Target, riboflavin synthase: MFSGIVEGTGKARYSAGKLYVELPFEVKPGDSVAVNGACLTVVEFDGKTAVFDVGEETLKRTNLREARLVNLERALKLGDRLDGHIVTGHVDGTIRFITARRSGNTTWMAFEMPRERWGIAEKGSIALNGVSLTVARVEANRFWIQVIPYTLEVTNLGHLRPGDRVNYEIDVLARYVKRIMEAGV

Starting antibody Fv: VH: QVHLQQSGAELLRPGTSVKMSCKASGYTFTDYNYGWTKQRPGHGLEWIGDIFPELDIVNYNEKFKGKATLTADKSSSTAYMQFSSLTSEDSAIYYCARFDMLVVDRRLEYYWGQGTSVTVSS VL: DIILTQDELSNPVTSGESVSISCRSSKSLYLKGLGNQLNWFLQRPGQSPQLLIYLASKRASGVSDRFSGSGSGTDFTLEISRVKAEDVGVYYCQQSAKSPYTFGGGTKLEIK

This is the structural model for those sequences.
């Protein structure tokens, strides 16, 4: 479990089923780390670079094969503050970044709508590359988030270019509501 | 190519209103902000406000709030500015511009229209 | 409102010289994550303004490398090397850190 409050970024490279990531914090083999929002288990750590095994399903659902700079968060401990929302680390897929701009004192970023359109609601939560974000506007083919300047500095969201693929995770609460609705409760 | 075509010069009487247009071409109109700037002869530049048509968000310089009204028509790719209760101090050139920072790209594109001259005769 | 102050150039500039134009802000223009929110524009006689520099130091597309910007926080400078006749006009700094997005008073460049 994660909060979607990124602790930092690190350089990453994928090779032959393994992801190599420079970490800004200490870890041990067996620890869980969200890498662009994907929950991965540390295989090795040399004090700077961690090695993760990446399974085929995770690789298909995520941008980890091409990722060069990734957002990083360690798993929540009992008693930690949940400053974002509950992020499971199970990435649902990728969507493309469309554009960003300032309007007044806020920055707005647009992303293409995911397949799970039912999971995108105004004032609802979504995780993008592991960052907990509030959906501000919803359109037929895209949605908008508001981002404060600090988030752009400390996450890889500030490095996105139009057309870049980002990992997304639908809010787990929305997923449970959909399951309940399908069961006829 | 990005292009902003502004409406023609206006000669107006005090106490009336004017609505200026700014037609965008060469890109997706709704992806950007449109800003309006006043320039009086012998004076500098003064930001009036901007509009983000996609989300219908308008920001005003407080000095012009109630005086200026910014609107946009997505179907014609046109931004508008209406000035009310005209006085001689409103005689100026009014520029529209795509006034945005492409934040994540850290690249600013800034395209100005040719300006609309407004003269308020006493 | 953030006030931007630009000094006047004391004399017309000789063609081929370098010139520095200053802009001072009443408040810091640095935004964490976004950098120094200062733009430089040139308005040539009878023309619309043209963006030269943004984020204090980045040249806009198509702008000559003779133009460079520097500074941070509250003190900024536009440098123009090997000044040409086409550089004549009024140079404005503008802040985009906090609404209203104010301009400096302008600095007129003339060539003797």
């Amino acid at each position: 479990m994660f909060s979607g409050i990124v602790e930092g970024t690190g350089k990453a490279r994928y090779s032959a089923g393994k992801l190599y990531v420079e970490l800004p914090f200490e870890v041990k083999p067996g620890d869980s780390v969200a890498v662009n929002g994907a929950c991965l288990t540390v295989v090795e750590f040399d004090g700077k670079t961690a090695v993760f095994d990446v399974g085929e399903e995770t690789l298909k659902r995520t941008n980890l094969r091409e990722a060069r700079l990734v957002n990083l968060e360690r798993a929540l401990k009992l008693g930690d503050r949940l400053d974002g929302h509950i992020v499971t680390g199970h990435v649902d897929g990728t969507i493309r970044f469309i554009t960003a701009r300032r309007s007044g004192n806020t920055t707005w970023m647009a992303f293409e709508m995911p397949r799970e359109r039912w999971g995108i609601a105004e004032k609802g939560s979504i995780a993008l590359n592991g960052v907990s974000l509030t959906v501000a506007r919803v359109e037929a083919n895209r949605f908008w988030i508001q981002v404060i300047p600090y988030t752009l500095e400390v996450t890889n969201l500030g490095h996105l270019r139009p057309g870049d693929r980002v990992n997304y995770e639908i809010d787990v609460l929305a997923r449970y509501v959909k399951r309940i609705m399908e069961a006829g409760v | 190519q990005v292009h902003l075509q502004q409406s023609g010069a206006e000669l107006l009487r005090p106490g009336t209103s004017v609505k200026m247009s700014c037609k965008a071409s060469g890109y997706t109109f709704t992806d950007y902000n449109y800003g309006w700037t006043k320039q009086r002869p012998g004076h500098g530049l003064e930001w009036i406000g901007d509009i983000f048509p996609e989300l219908d968000i308008v920001n005003y310089n407080e000095k012009f709030k109630g005086k200026a009204t910014l609107t946009a028509d997505k179907s014609s790719s046109t931004a508008y500015m209406q000035f009310s209760s005209l006085t001689s101090e409103d005689s100026a050139i009014y520029y529209c511009a795509r006034f945005d920072m492409l934040v994540v790209d850290r690249r600013l594109e800034y395209y100005w229209g040719q300006g609309t001259s407004v003269t308020v005769s006493s | 409102d953030i006030i931007l102050t630009q000094d006047e150039l004391s004399n017309p500039v000789t063609s081929g010289e370098s010139v520095s134009i200053s802009c001072r802000s009443s408040k810091s223009l640095y935004l964490k994550g976004l950098g120094n929110q200062l733009n430089w524009f040139l308005q040539r006689p009878g023309q619309s303004p043209q963006l030269l520099i943004y984020l204090a130091s980045k040249r806009a597309s198509g702008v000559s490398d003779r133009f460079s910007g520097s500074g941070s926080g509250t003190d900024f400078t536009l440098e123009i090397s090997r000044v040409k006749a086409e550089d004549v006009g009024v140079y404005y700094c503008q802040q985009s850190a906090k609404s209203p997005y104010t301009f400096g008073g302008g600095t007129k460049l003339e060539i003797k």

The site spans the target's strands and loops around Arg101, Arg102, Trp108 and Trp144, and a helical stretch including Pro149 and Glu153. Antibody residues carry H: (heavy) or L: (light), while target residues have no prefix. Numbering is sequential along each chain. All structures and changes in binding described here are computed, not measured.

## Trial 1

How does L:L31Y, in CDR-L1, compare with the start?

Prediction: The calculation disfavors it. Leucine only grazes Arg102, and tyrosine yields no reliable pose. The ring may be too bulky, but no contacts confirm this.

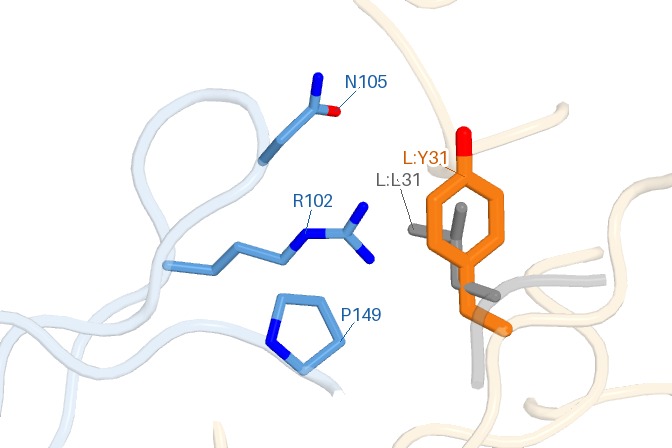
L:L31Y near Arg102, Asn105 and Pro149, with the old side chain gray, the new one orange and target residues blue. Dashes in these pictures mark polar contacts in a single prediction; the text follows the consensus of the predictions, so the two can differ.

## Trial 2

What does H:E54F do in CDR-H2?

Prediction: It is disfavored. Glutamate lies near the like-charged Glu139, but packs on Trp144 and forms a salt bridge with Arg142. Phenylalanine cannot form that bridge, though without a dependable pose the cause is uncertain.

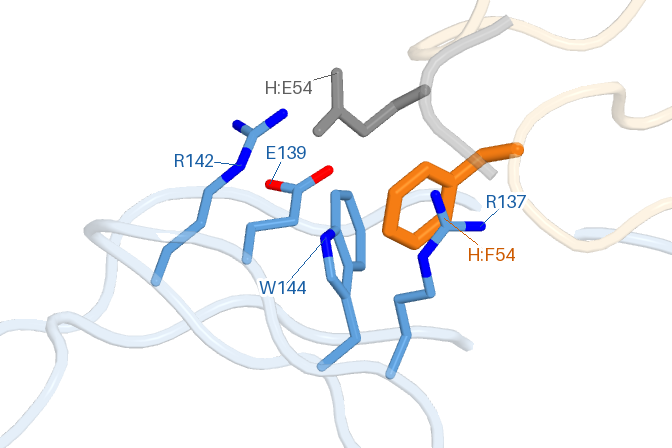
H:E54F beside Glu139, Arg142 and Trp144.

## Trial 3

How does L:S99T fare in CDR-L3?

Prediction: The calculation strongly favors it, and it becomes the running best. Serine hardly reaches Asn105. Threonine packs on Gly104 and Asn105 and hydrogen-bonds to Asn105 through both backbone and side chain. Its extra methyl probably helps seat it against this loop.

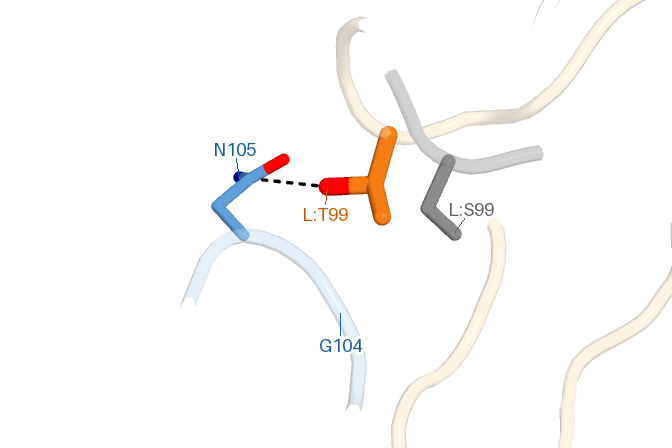
L:S99T with Gly104 and Asn105.

## Trial 4

What follows from H:L102E/L:T99F, in the CDR3 loops?

Prediction: The pair is strongly disfavored. H:Leu102 brushes Thr99, Ala100 and Arg101, while L:Thr99 holds Gly104 and Asn105. The mutant cannot be placed with confidence. An awkward charge or an oversized ring could be responsible, and neither is tested alone.

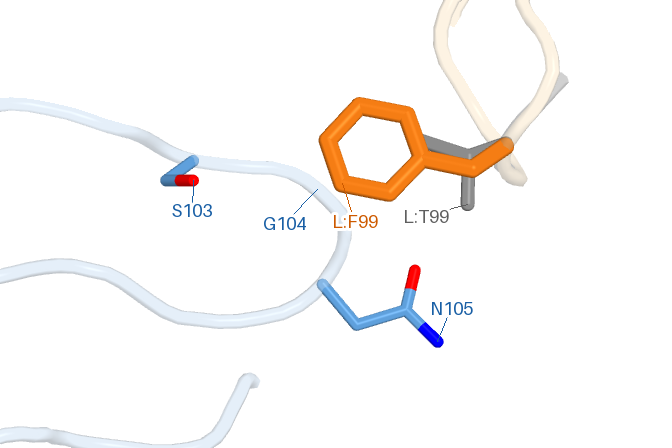
L:T99F by Ser103, Gly104 and Asn105.

## Trial 5

What is the effect of H:N59D/L:G33Y, in CDR-H2 and CDR-L1?

Prediction: The calculation disfavors this pair. Aspartate keeps asparagine's hydrogen bond to Ser103. Tyrosine packs on Leu152 and Glu153, replacing glycine's backbone hydrogen bond to Glu153. H:Asp105 gains contact with Arg161, but L:Leu34 leaves Pro149. Either the added charge or the rigid ring may outweigh the new packing.

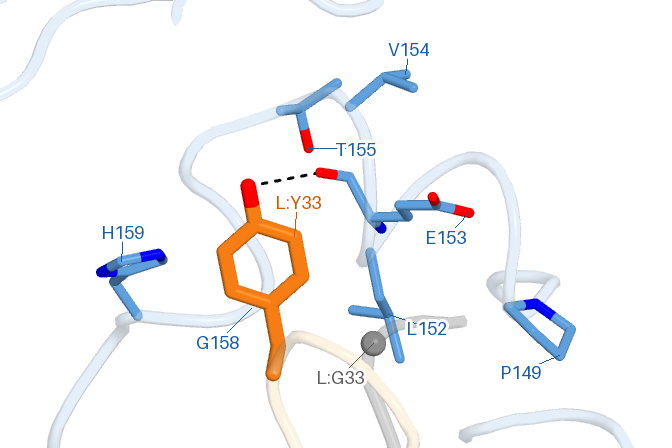
L:G33Y near Leu152, Glu153, Gly158 and His159.

## Trial 6

What happens with L:Y30A, in CDR-L1?

Prediction: The calculation is indifferent, so tyrosine stays. It only skims Glu153, and alanine makes no lasting contact, suggesting the ring contributes little. Elsewhere, H:Met101 gains a backbone hydrogen bond with Arg102, while H:Val104 loses Leu160.

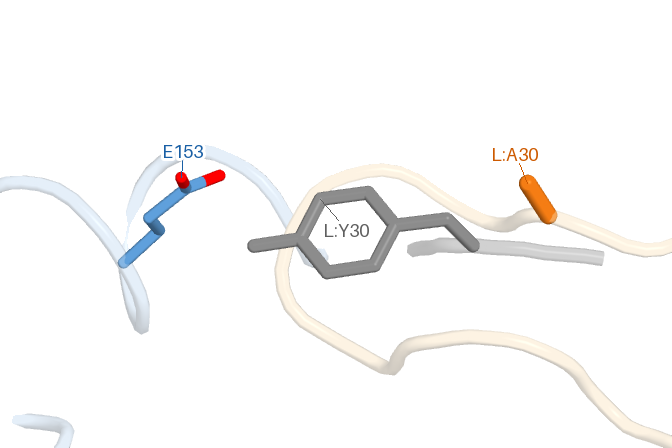
L:Y30A and Glu153.

## Trial 7

How is H:F52W, in CDR-H2, judged?

Prediction: It is favored and carried forward. Phenylalanine packs on Arg101 and Trp144, and tryptophan extends this to Ser103 and Trp108. The broader ring plausibly covers this arginine and aromatic surface better.

H:Asn33 also gains a hydrogen bond to Arg101, and the backbones of H:Met101 and H:Val103 pair with those of Arg102 and Ala100. H:Val104 loses Leu160, and L:Gly33 loses its bond to Glu153.

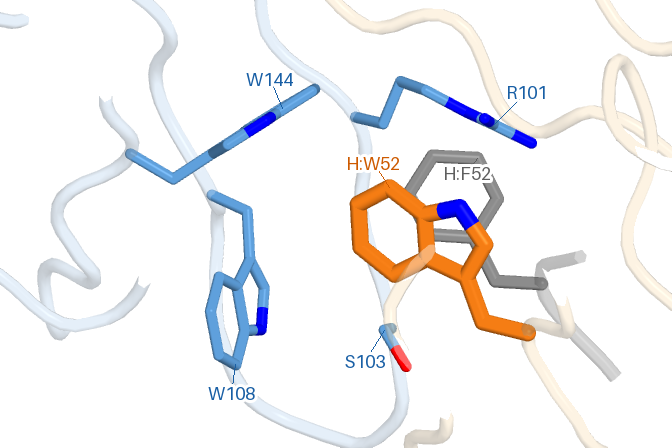
H:F52W among Arg101, Ser103, Trp108 and Trp144.

## Trial 8

What does L:G33M bring to CDR-L1?

Prediction: The calculation favors it, giving a new running best. Glycine by now has no stable contact, whereas methionine packs on Gly158 and His159. A flexible hydrophobic chain may suit this helical surface, although the earlier tyrosine, paired with another mutation, offers no clean comparison. The gain comes despite H:Glu54 losing its salt bridge with Arg142.

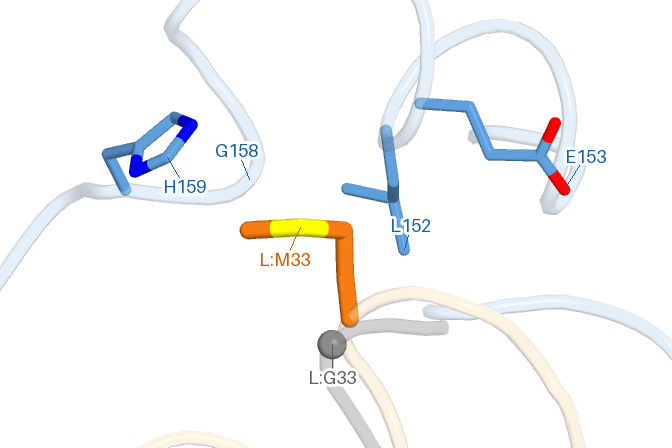
L:G33M near Leu152, Glu153, Gly158 and His159.

## Trial 9

How does H:E54L/H:D100M, in CDR-H2 and CDR-H3, turn out?

Prediction: It is neither favored nor disfavored, and is set aside. Leucine removes the like charge near Glu139 but only lightly touches Glu139, Arg142 and Trp144. Methionine keeps aspartate's packing on Arg101 without the salt bridge, and L:Leu34 loses Leu152. Neither acid seems essential here, though opposing effects could cancel.

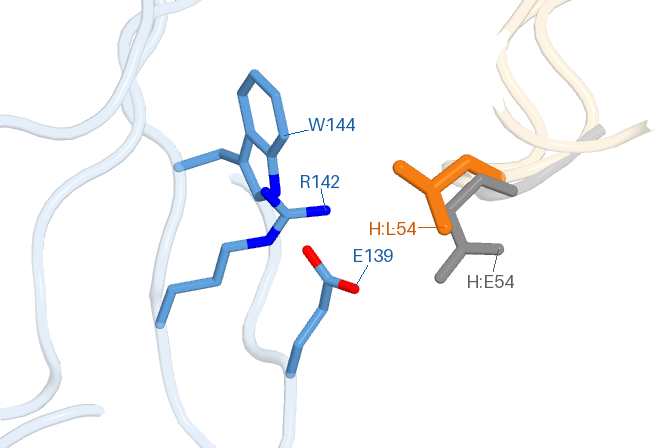
H:E54L beside Glu139, Arg142 and Trp144.

## Trial 10

What comes of H:I57V/H:D100Q, in the same loops?

Prediction: The pair is favored, and both mutations join the running best. Valine packs on Trp108 as isoleucine does. Glutamine packs on Arg101 but gives up the salt bridge. Meanwhile H:Glu54 regains its bridge with Arg142, and H:Asp56's backbone hydrogen-bonds to Arg137. CDR-H2 may settle more closely, but neither mutation can be credited alone.

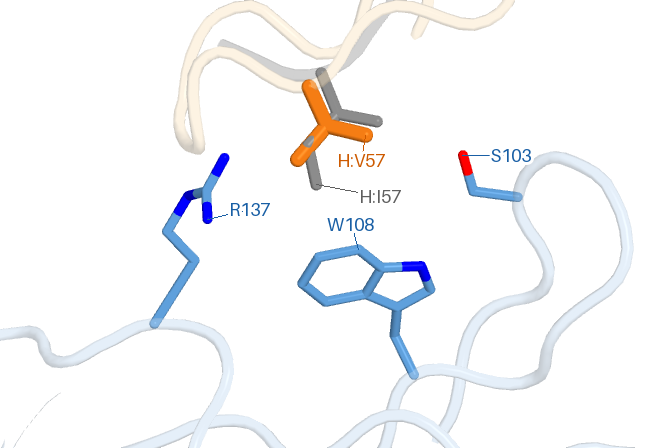
H:I57V with Ser103, Trp108 and Arg137.

## Trial 11

How does CDR-L3 respond to L:T99L/L:Y101L?

Prediction: The result is about level, and the running best stands. L:Leu99 retains threonine's packing and backbone hydrogen bond but lacks the side-chain bond to Asn105. L:Leu101 loses tyrosine's packing and hydrogen bond at Gly104, and L:Gln37 releases Arg102. This suggests packing at L:99 matters more than its hydroxyl.

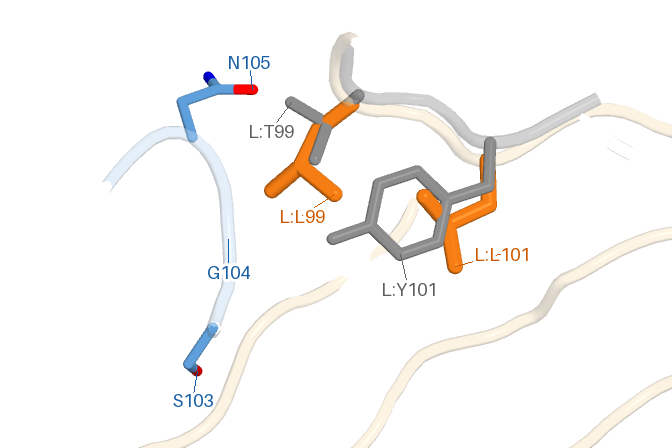
L:T99L/L:Y101L by Ser103, Gly104 and Asn105.

## Trial 12

What does H:D31E do in CDR-H1?

Prediction: The calculation sees little difference, and aspartate stays. Its initial salt bridge with Arg142 is already gone. Both acids hydrogen-bond to Arg101 through their backbone, which a longer side chain need not disturb.

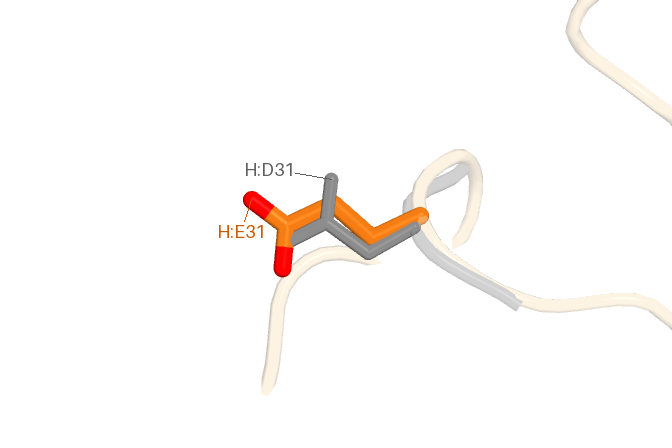
H:D31E, with no target residue close enough to be drawn.

## Trial 13

How does H:D31F/H:L102M, in CDR-H1 and CDR-H3, compare?

Prediction: It is essentially a tie, and neither mutation is kept. Phenylalanine preserves the backbone bond to Arg101, again suggesting the side chain matters little. Methionine packs on Arg101 much as leucine does, and H:Glu54 adds contact with Glu139.

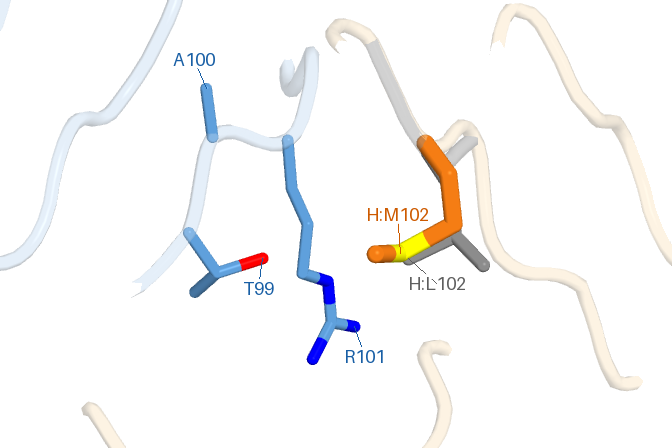
H:L102M near Thr99, Ala100 and Arg101.

## Trial 14

What is the outcome of L:K32P, in CDR-L1?

Prediction: The calculation has no clear preference, so lysine remains. Both residues pack on Glu153, so the positive charge seems dispensable. L:Met33 gains Glu153 and L:Leu34 gains Arg102 and Pro149, while L:Gln37 loses its hydrogen bond to Arg102.

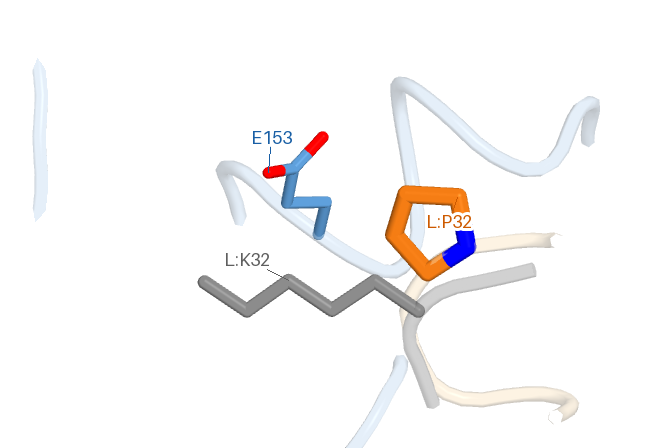
L:K32P next to Glu153.

## The resulting design

The overall best comes from trial 10: VH: QVHLQQSGAELLRPGTSVKMSCKASGYTFTDYNYGWTKQRPGHGLEWIGDIWPELDVVNYNEKFKGKATLTADKSSSTAYMQFSSLTSEDSAIYYCARFQMLVVDRRLEYYWGQGTSVTVSS VL: DIILTQDELSNPVTSGESVSISCRSSKSLYLKMLGNQLNWFLQRPGQSPQLLIYLASKRASGVSDRFSGSGSGTDFTLEISRVKAEDVGVYYCQQSAKTPYTFGGGTKLEIK

It carries H:F52W/H:I57V/H:D100Q/L:G33M/L:S99T. The calculation strongly favors it over the start and models its interface with confidence.

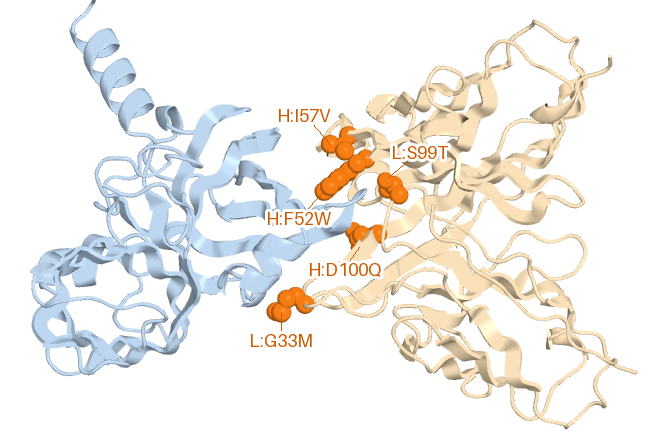
The final complex, with the target pale blue, the binder pale orange and side chains that differ from the start as orange spheres.

## What the target wants

The modelled interface centers on Ala100 through Asn105. The backbones of H:Asp31, H:Met101, H:Val103 and L:Ser96 hydrogen-bond to this stretch, as do the polar side chains of H:Asn33, H:Asn59, L:Gln37 and L:Tyr101.

The predictions favor a broad aromatic, tryptophan, at H:52 against Arg101, Trp108 and Trp144, flanked by aliphatic H:Leu55 and H:Val57. They favor threonine over serine at L:99 against Gly104 and Asn105, with leucine tolerated in a paired change. At L:33 they favor methionine reaching Gly158 and His159. Neutral glutamine at H:100 is favored together with H:Val57, so a salt bridge to Arg101 appears unnecessary. H:31, L:30 and L:32 accept the substitutions tried without clear gain.

The predictions argue against tyrosine at L:31 and phenylalanine at H:54, where the retained glutamate pairs with Arg142. They also argue against H:L102E/L:T99F and H:N59D/L:G33Y as combinations, leaving open which member of each does the harm.